# Substitutions in a minibinder against a metallo-beta-lactamase domain-containing protein

The target is a metallo-beta-lactamase domain-containing protein from Gammaproteobacteria.

Target sequence: MSVRTEDGLSEDGATVTTIWGNGELGVTGIGVPHGDVPTIGYRVDYGELSVAFSSDQNGSNEAFVEFVKDVDYLVIHMAGNENSTGVIANLHAKPSVWGQMATASNAGHVIVSHIATSDQNQLDENLSILAENYSGPVTVASDLMCVDVR

Starting minibinder: MRLTDEEFEAAARRVKDDPSVAPEVREELAQLPNVLAISPEGPKGAGPNPRYLVIDLGDQLVFVRLPDDDDDDDRISIALVSLQL

Co-folded model of the target and the binder:
Amino acid sequence: MSVRTEDGLSEDGATVTTIWGNGELGVTGIGVPHGDVPTIGYRVDYGELSVAFSSDQNGSNEAFVEFVKDVDYLVIHMAGNENSTGVIANLHAKPSVWGQMATASNAGHVIVSHIATSDQNQLDENLSILAENYSGPVTVASDLMCVDVR
Amino acid sequence: MRLTDEEFEAAARRVKDDPSVAPEVREELAQLPNVLAISPEGPKGAGPNPRYLVIDLGDQLVFVRLPDDDDDDDRISIALVSLQL
């Protein structure tokens, strides 16, 4: 079984693939836009609890918004900055795009992970821009941090 | 990226040994029986009722601990592990 990652490069939609299910646990995947690198976003549903993982992506395919609709937690990779250009901008969504996607999907909580910058001022700017576009709670992840989903 | 069984166990052991991980999560990960591993190659792992998911995001592993009816634990817990490439 394989997720169709080429579909994620299109702005018009992508195929959602059921990876695993046993009645209570559901794991689904969707191809996401990350240049020429095949990349998969994941959603885990357990009963009424839900968590999604964006993976590396530039946020240009609206199908991901529907894929993570109403998720309790959305884990995003924030490797791009708002003024990123070139290769980085083609591979990684800007903080404003993440805020817009989290709002459009009605995500209950955003976890920011995979942070590329070591500059605290840059991180603060990224988080401020995210917060201008998403009014829900935001947690900045650290390596090995544990977060309980409710 | 593809993980061998040894690489998966090594990543889980690294999480188990890290003092910043909550003790209850660390102790449960040390027992890794019922693990479902998710990667671009598809699912691999335990039988019909996994206790843990390990999701390969490439340069990051995500550990998901699922609720356990026996412990009255109705939470999903997430731990993120950066892989050094």

All structures and binding outcomes here are computational predictions, and none has been measured.

## V15→I + L80→F

This candidate is predicted to be harmless, and the parent, the best design so far, is retained. Helix position 15 only grazes target L144 with either side chain. On the binder's fourth strand, F80 keeps the backbone hydrogen bond to L144 and reaches target V75, I111, S113 and A141. There appears to be room for a ring, although the pair brings no gain.

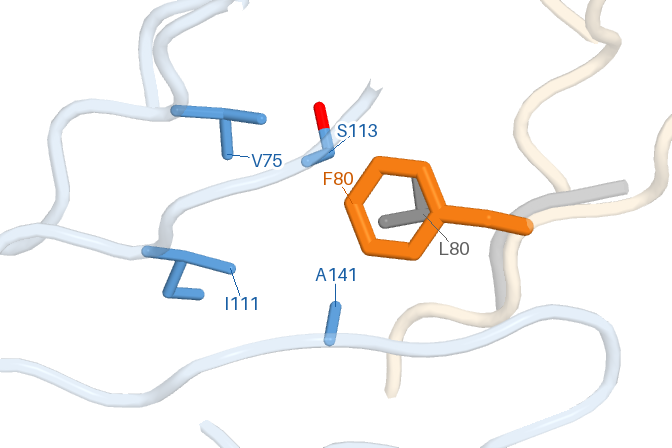
L80→F beside target V75, I111, S113 and A141, with the old side chain gray, the new one orange and target residues blue. Here and below, any dashes link polar atoms that lie close in one sampled model; a bond that most other predictions lack is treated as absent in the text.

## D18→S + L53→F

Together these substitutions are predicted to be harmful and are dropped. Loop residue 18 still touches target L144, while the ring on the second strand adds target V27 to the leucine's partners, L25 and V44. However, binder I76 and I78 lose side-chain contact with target V149, and I78 also leaves V51. The larger residue may disturb neighbouring packing.

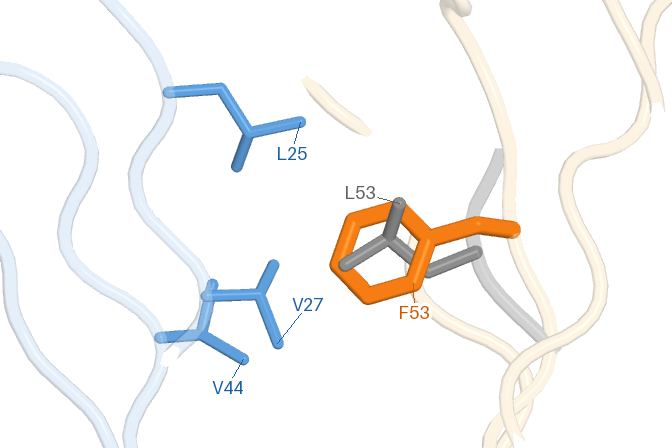
L53→F with target L25, V27 and V44.

## L66→Y + L80→D

The prediction for this pair is harmless, leaving the parent in place. Loop residue Y66 lies against target L25 and Y46, as leucine does. D80 hydrogen-bonds to target S113, but the fourth strand loses backbone bonds to target L144, V147 and V149. The contacts do not explain why that loss is tolerated.

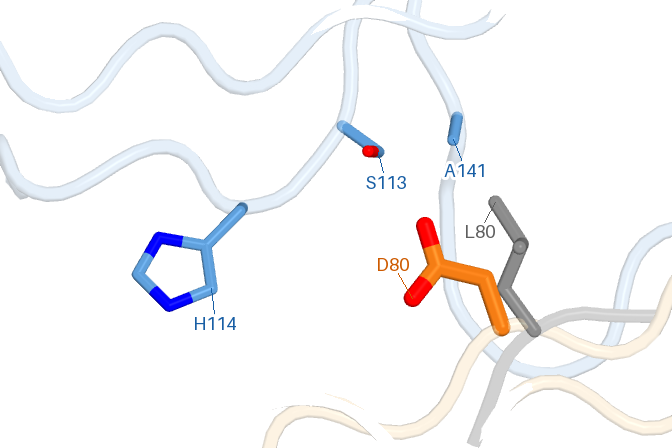
L80→D with target S113, H114 and A141.

## P40→I

Replacing this loop proline is predicted to be harmful, so it stays. The isoleucine keeps contact with target I40 and adds target P38, but the binder settles differently and its P48 loses a backbone hydrogen bond to target N22. Proline restricts backbone motion, and that restraint may matter more here than extra nonpolar surface.

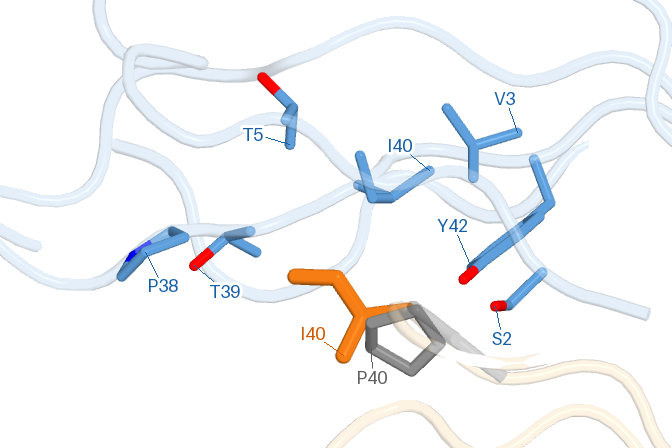
P40→I with target residues including P38, T39, I40 and Y42.

## D18→L + I78→D

This candidate is predicted to be very harmful and is discarded. No reliable binding arrangement emerges. In the parent, D18 rests on target L144, while I78, on the fourth strand, sits against target V51, F53 and V149 and pairs its backbone with V147. Placing a carboxylate among those nonpolar residues is the likelier cause, although neither substitution is tested alone.

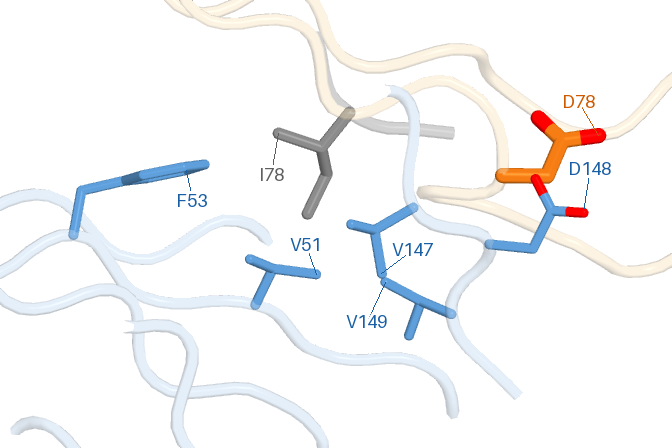
I78→D laid onto the parent's pose, with target V51, F53, V147, D148 and V149.

## I55→L + V62→L

These conservative substitutions are predicted to be very harmful, and neither is kept. On the second and third strands, position 55 still meets target Y42 and F53, and position 62 still meets F53. Nearby, binder I78 loses target F53 and I76 loses target V149. Isoleucine and valine branch at the beta carbon and favor strands, so leucine may fit this sheet less well despite similar hydrophobicity.

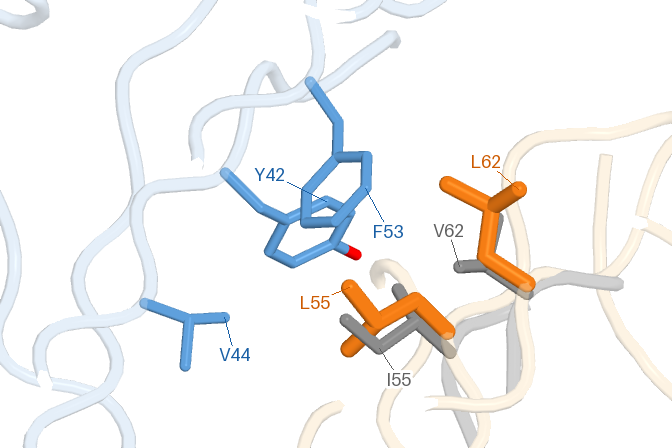
I55→L + V62→L with target Y42, V44 and F53.

## P50→M + R75→D

Predicted to be harmful, this pair is set aside. In one loop, M50 keeps target W20 but loses the proline's contact with L25. In another, D75 trades the arginine's salt bridge to target D148 for one to R150, leaving it near the like charge of D148. Binder P40 and P48 also lose target contacts. Either the charge reversal or a loosened loop could be responsible.

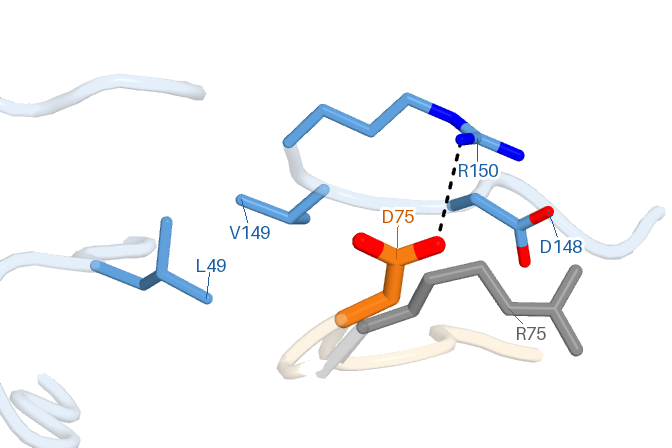
R75→D with target L49, D148, V149 and R150.

## S39→R + P67→D

These loop substitutions are predicted to be harmless, and the parent stands. Position 39 only brushes target Y42 before and after. D67 gives up most of the proline's contact with target Y46, while binder D74 moves against that ring, perhaps compensating.

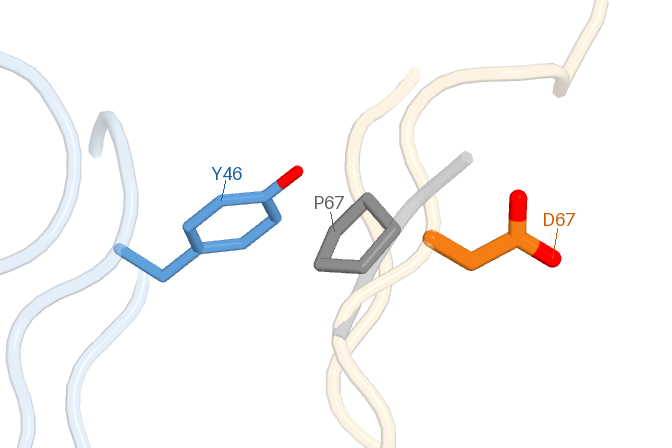
P67→D with target Y46.

## D18→N

Removing this loop charge is predicted to be harmless but is not adopted. Asparagine preserves the contact with target L144 and hydrogen-bonds to its backbone. The site evidently does not need an acid, and the added bond may do little more than replace one to water.

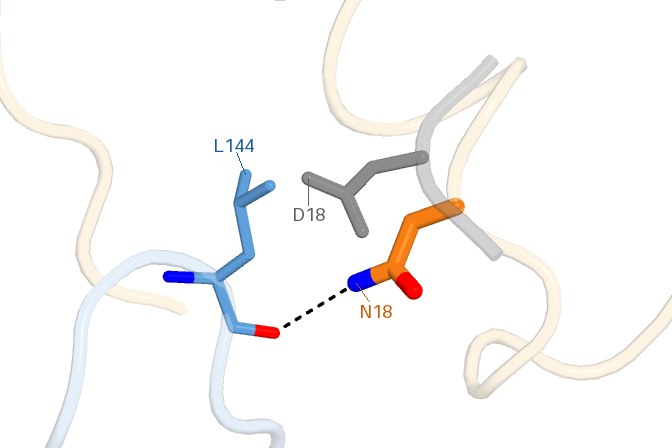
D18→N with target L144.

## P67→L + A79→I

The combination is predicted to be harmless, so the parent is unchanged. L67 makes only marginal contact with target Y46. On the fourth strand, the alanine scarcely reaches target M145 and C146, whereas I79 sits against L144 and C146. A gain at one site could be masking a loss at the other.

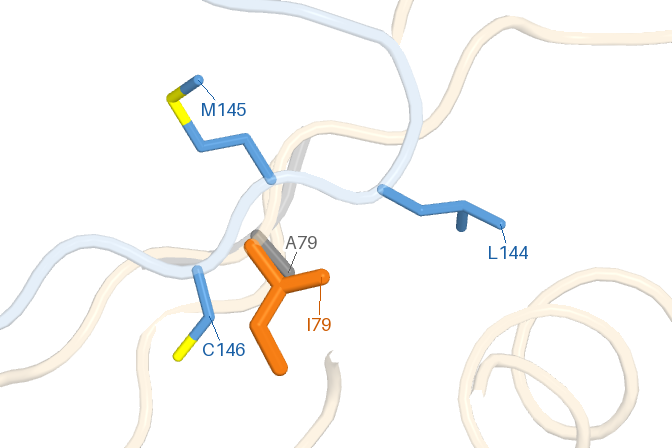
A79→I with target L144, M145 and C146.

## A79→V

Valine here is predicted to be helpful, and this candidate becomes the parent. Like isoleucine, it covers target L144 and C146, which alanine leaves largely untouched. Nearby, binder D74 and I76 gain hydrogen bonds to target R150, although some contacts with D148 and V51 lapse. A small, branched side chain plausibly adds packing while supporting the strand. Because the isoleucine came with another substitution, the two cannot be ranked directly.

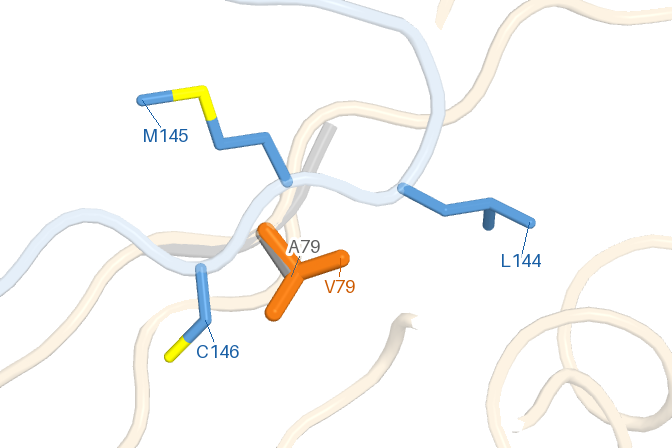
A79→V with target L144, M145 and C146.

## S82→D

On its own, this substitution is predicted to be harmless and is not retained. Near the end of the fourth strand, D82 preserves the backbone hydrogen bond to target D143 and adds a hydrogen bond to target H114. It also brings negative charge close to D143, which may offset the benefit.

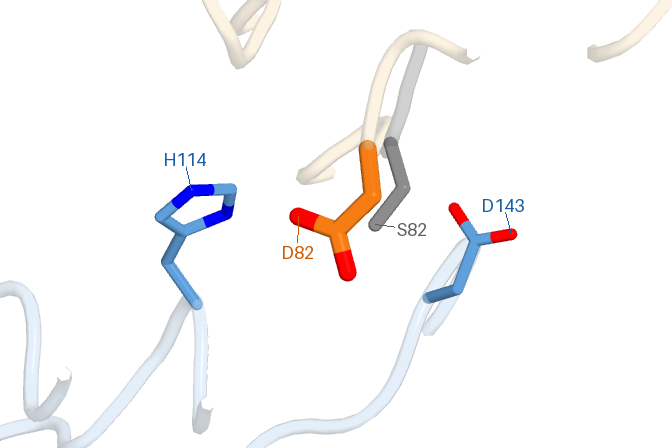
S82→D with target H114 and D143.

## I78→N + L80→E

The predicted effect is very harmful, and the candidate is dropped. No dependable complex is modelled. In the parent, I78 contacts target F53 and V149, L80 contacts target V75, and both pair with the target's backbone. Position 80 has already tolerated an acid, whereas both candidates with a polar residue at 78 fail. This suggests, without isolating it, a need for hydrophobicity at 78.

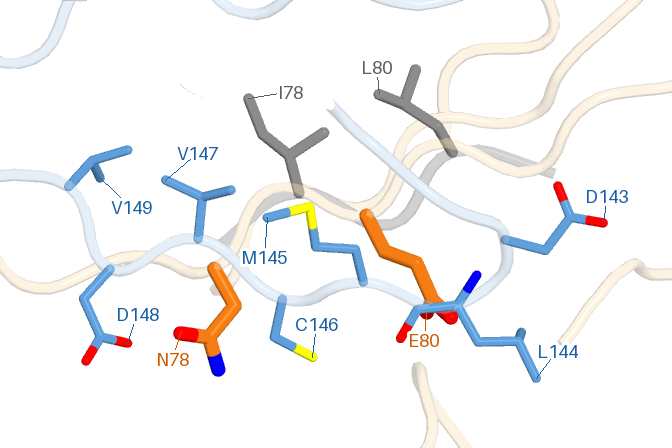
I78→N + L80→E with the target stretch from D143 to V149.

## D59→N + S82→D

This pair is predicted to be helpful, and both substitutions enter the parent. Loop residue D59 sits near the like charge of target D56. N59 hydrogen-bonds to that residue instead, while keeping its bond to target H114. D82 again engages H114. Since S82→D alone makes no difference in the same parent, relieving the repulsion at 59 probably drives the gain, although the two may cooperate.

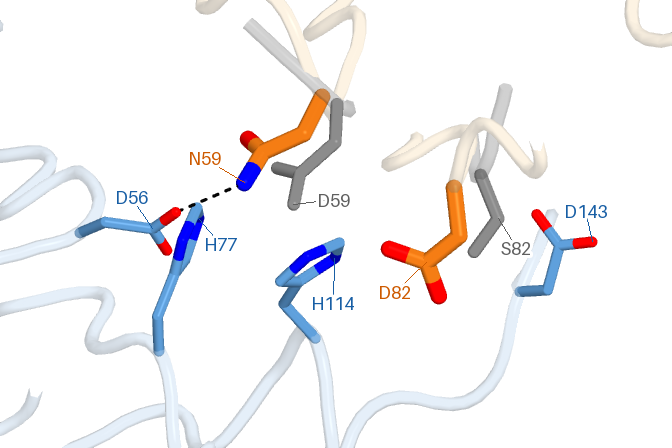
D59→N + S82→D with target D56, H77, H114 and D143.

## E28→D + P67→S

Changing these residues is predicted to be very harmful, so both are restored. Position 28, in the second helix, has no persistent target contact in either form. S67 largely releases target Y46, binder I76 loses target R150, and binder D68 and D74 approach the acidic target E24. Other replacements of P67 also weaken the Y46 contact without harm, so the contacts explain this result poorly. Aspartate's weaker helix preference might contribute.

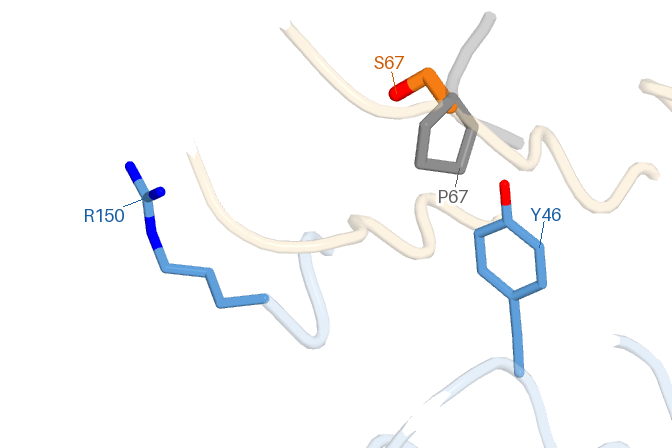
P67→S with target Y46 and R150.

## A46→T + D82→L

This candidate is predicted to be probably harmful and is not carried forward. Loop residue 46 loses its faint contact with target W20. L82 lies against target S142 and D143 and removes the like-charge pairing, but cannot supply the hydrogen bond to H114. A polar residue may suit this site better, although the evidence is weak.

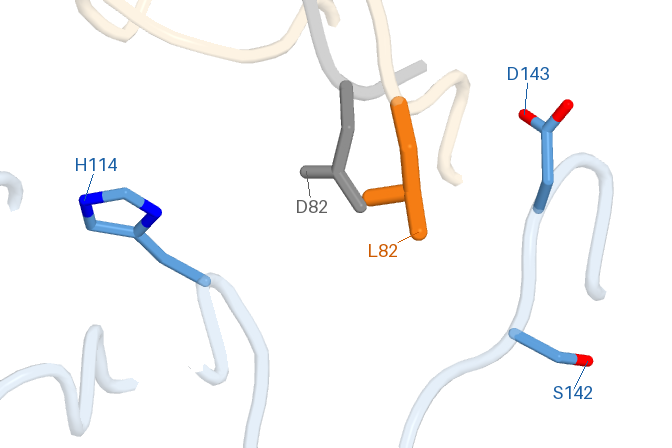
D82→L with target H114, S142 and D143.

## E41→H + L80→R

Together these are predicted to be very harmful, and the parent remains. Loop residue 41 loses its backbone hydrogen bond to target S2 and merely grazes target D7. R80 keeps its backbone bond to target L144 but exchanges contact with V75 for a hydrogen bond to S113. A long, positively charged side chain may be hard to accommodate here, though the disturbed loop could also matter.

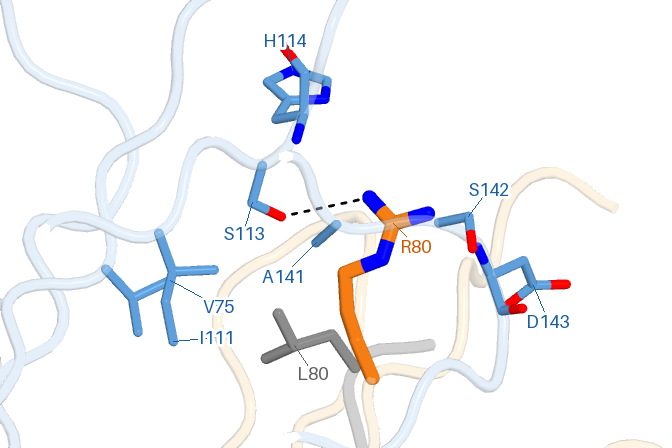
L80→R with target residues including V75, I111, S113 and H114.

## G45→A + D74→V

These loop substitutions are predicted to be helpful and join the parent. Alanine contacts target W20, where glycine makes no lasting contact. V74 replaces an acid at the fringe of target R150 and lightly touches L49, V149 and R150. In the binder's first helix, K16 takes over from R14 at target D143 and L144. The added methyl group and a less flexible loop could explain the gain, but neither substitution can be credited alone.

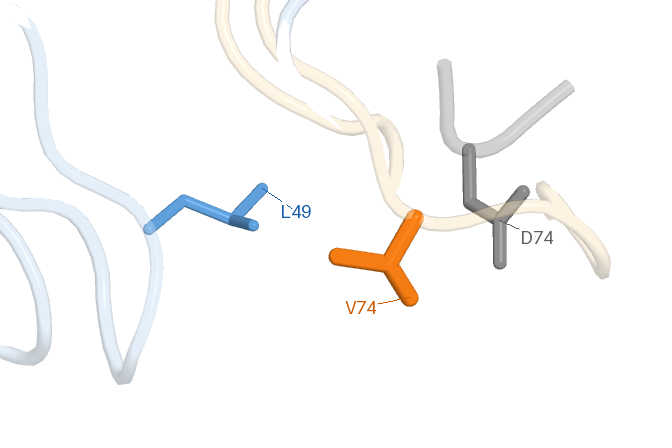
D74→V with target L49.

## K16→M + L80→K

This candidate is predicted to be very harmful and is discarded. M16 still touches target D143 and L144 but loses the salt bridge to D143. K80 forms that bridge instead, abandoning target V75 and the backbone bond to L144. The binder is repositioned, and its R75 loses contact with target D148 and R150. Moving the charge from helix to strand appears to disrupt the strand's fit, although either change could contribute.

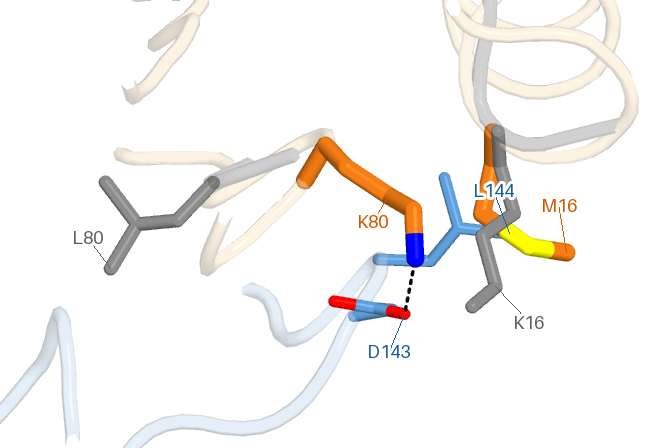
K16→M + L80→K with target D143 and L144, the old binder laid onto the new pose.

## The resulting design

The best design carries G45→A + D59→N + D74→V + A79→V + S82→D. It is predicted to bind far better than the starting minibinder, with a confidently modelled interface.

Final sequence: MRLTDEEFEAAARRVKDDPSVAPEVREELAQLPNVLAISPEGPKAAGPNPRYLVIDLGNQLVFVRLPDDDDDDVRISIVLVDLQL

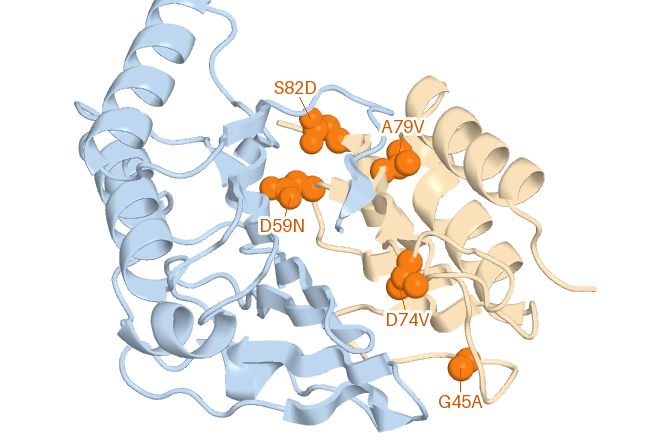
The whole final complex, with the target pale blue, the binder pale orange and side chains that differ from the start as orange spheres.

## What the predictions favor

The predictions favor a binder strand that pairs through I76, I78 and L80 with the backbone of target V149, V147 and L144. Position 78 appears to need a hydrophobic side chain against target V51 and F53, and valine at 79 usefully covers target L144 and C146. Position 80 tolerates leucine, phenylalanine and even aspartate, but candidates carrying the long, charged glutamate, arginine or lysine fare very badly, always alongside another substitution.

On the neighbouring strands, the favored residues are beta-branched I55 and V62 over target F53, with leucine rather than phenylalanine at 53, although this evidence also comes from pairs. In the loops, proline is preferred to isoleucine at 40, and the best design combines alanine at 45, against target W20, with valine at 74.

Around the polar margin, the predictions favor a neutral hydrogen-bonding residue at 59 facing target D56 and H114, tentatively a polar residue at 82, and retaining K16 and R75 opposite target D143 and D148. The main things to avoid are polar residues at 78, an acid at 59 and extra contacts that come at the cost of the surrounding fit.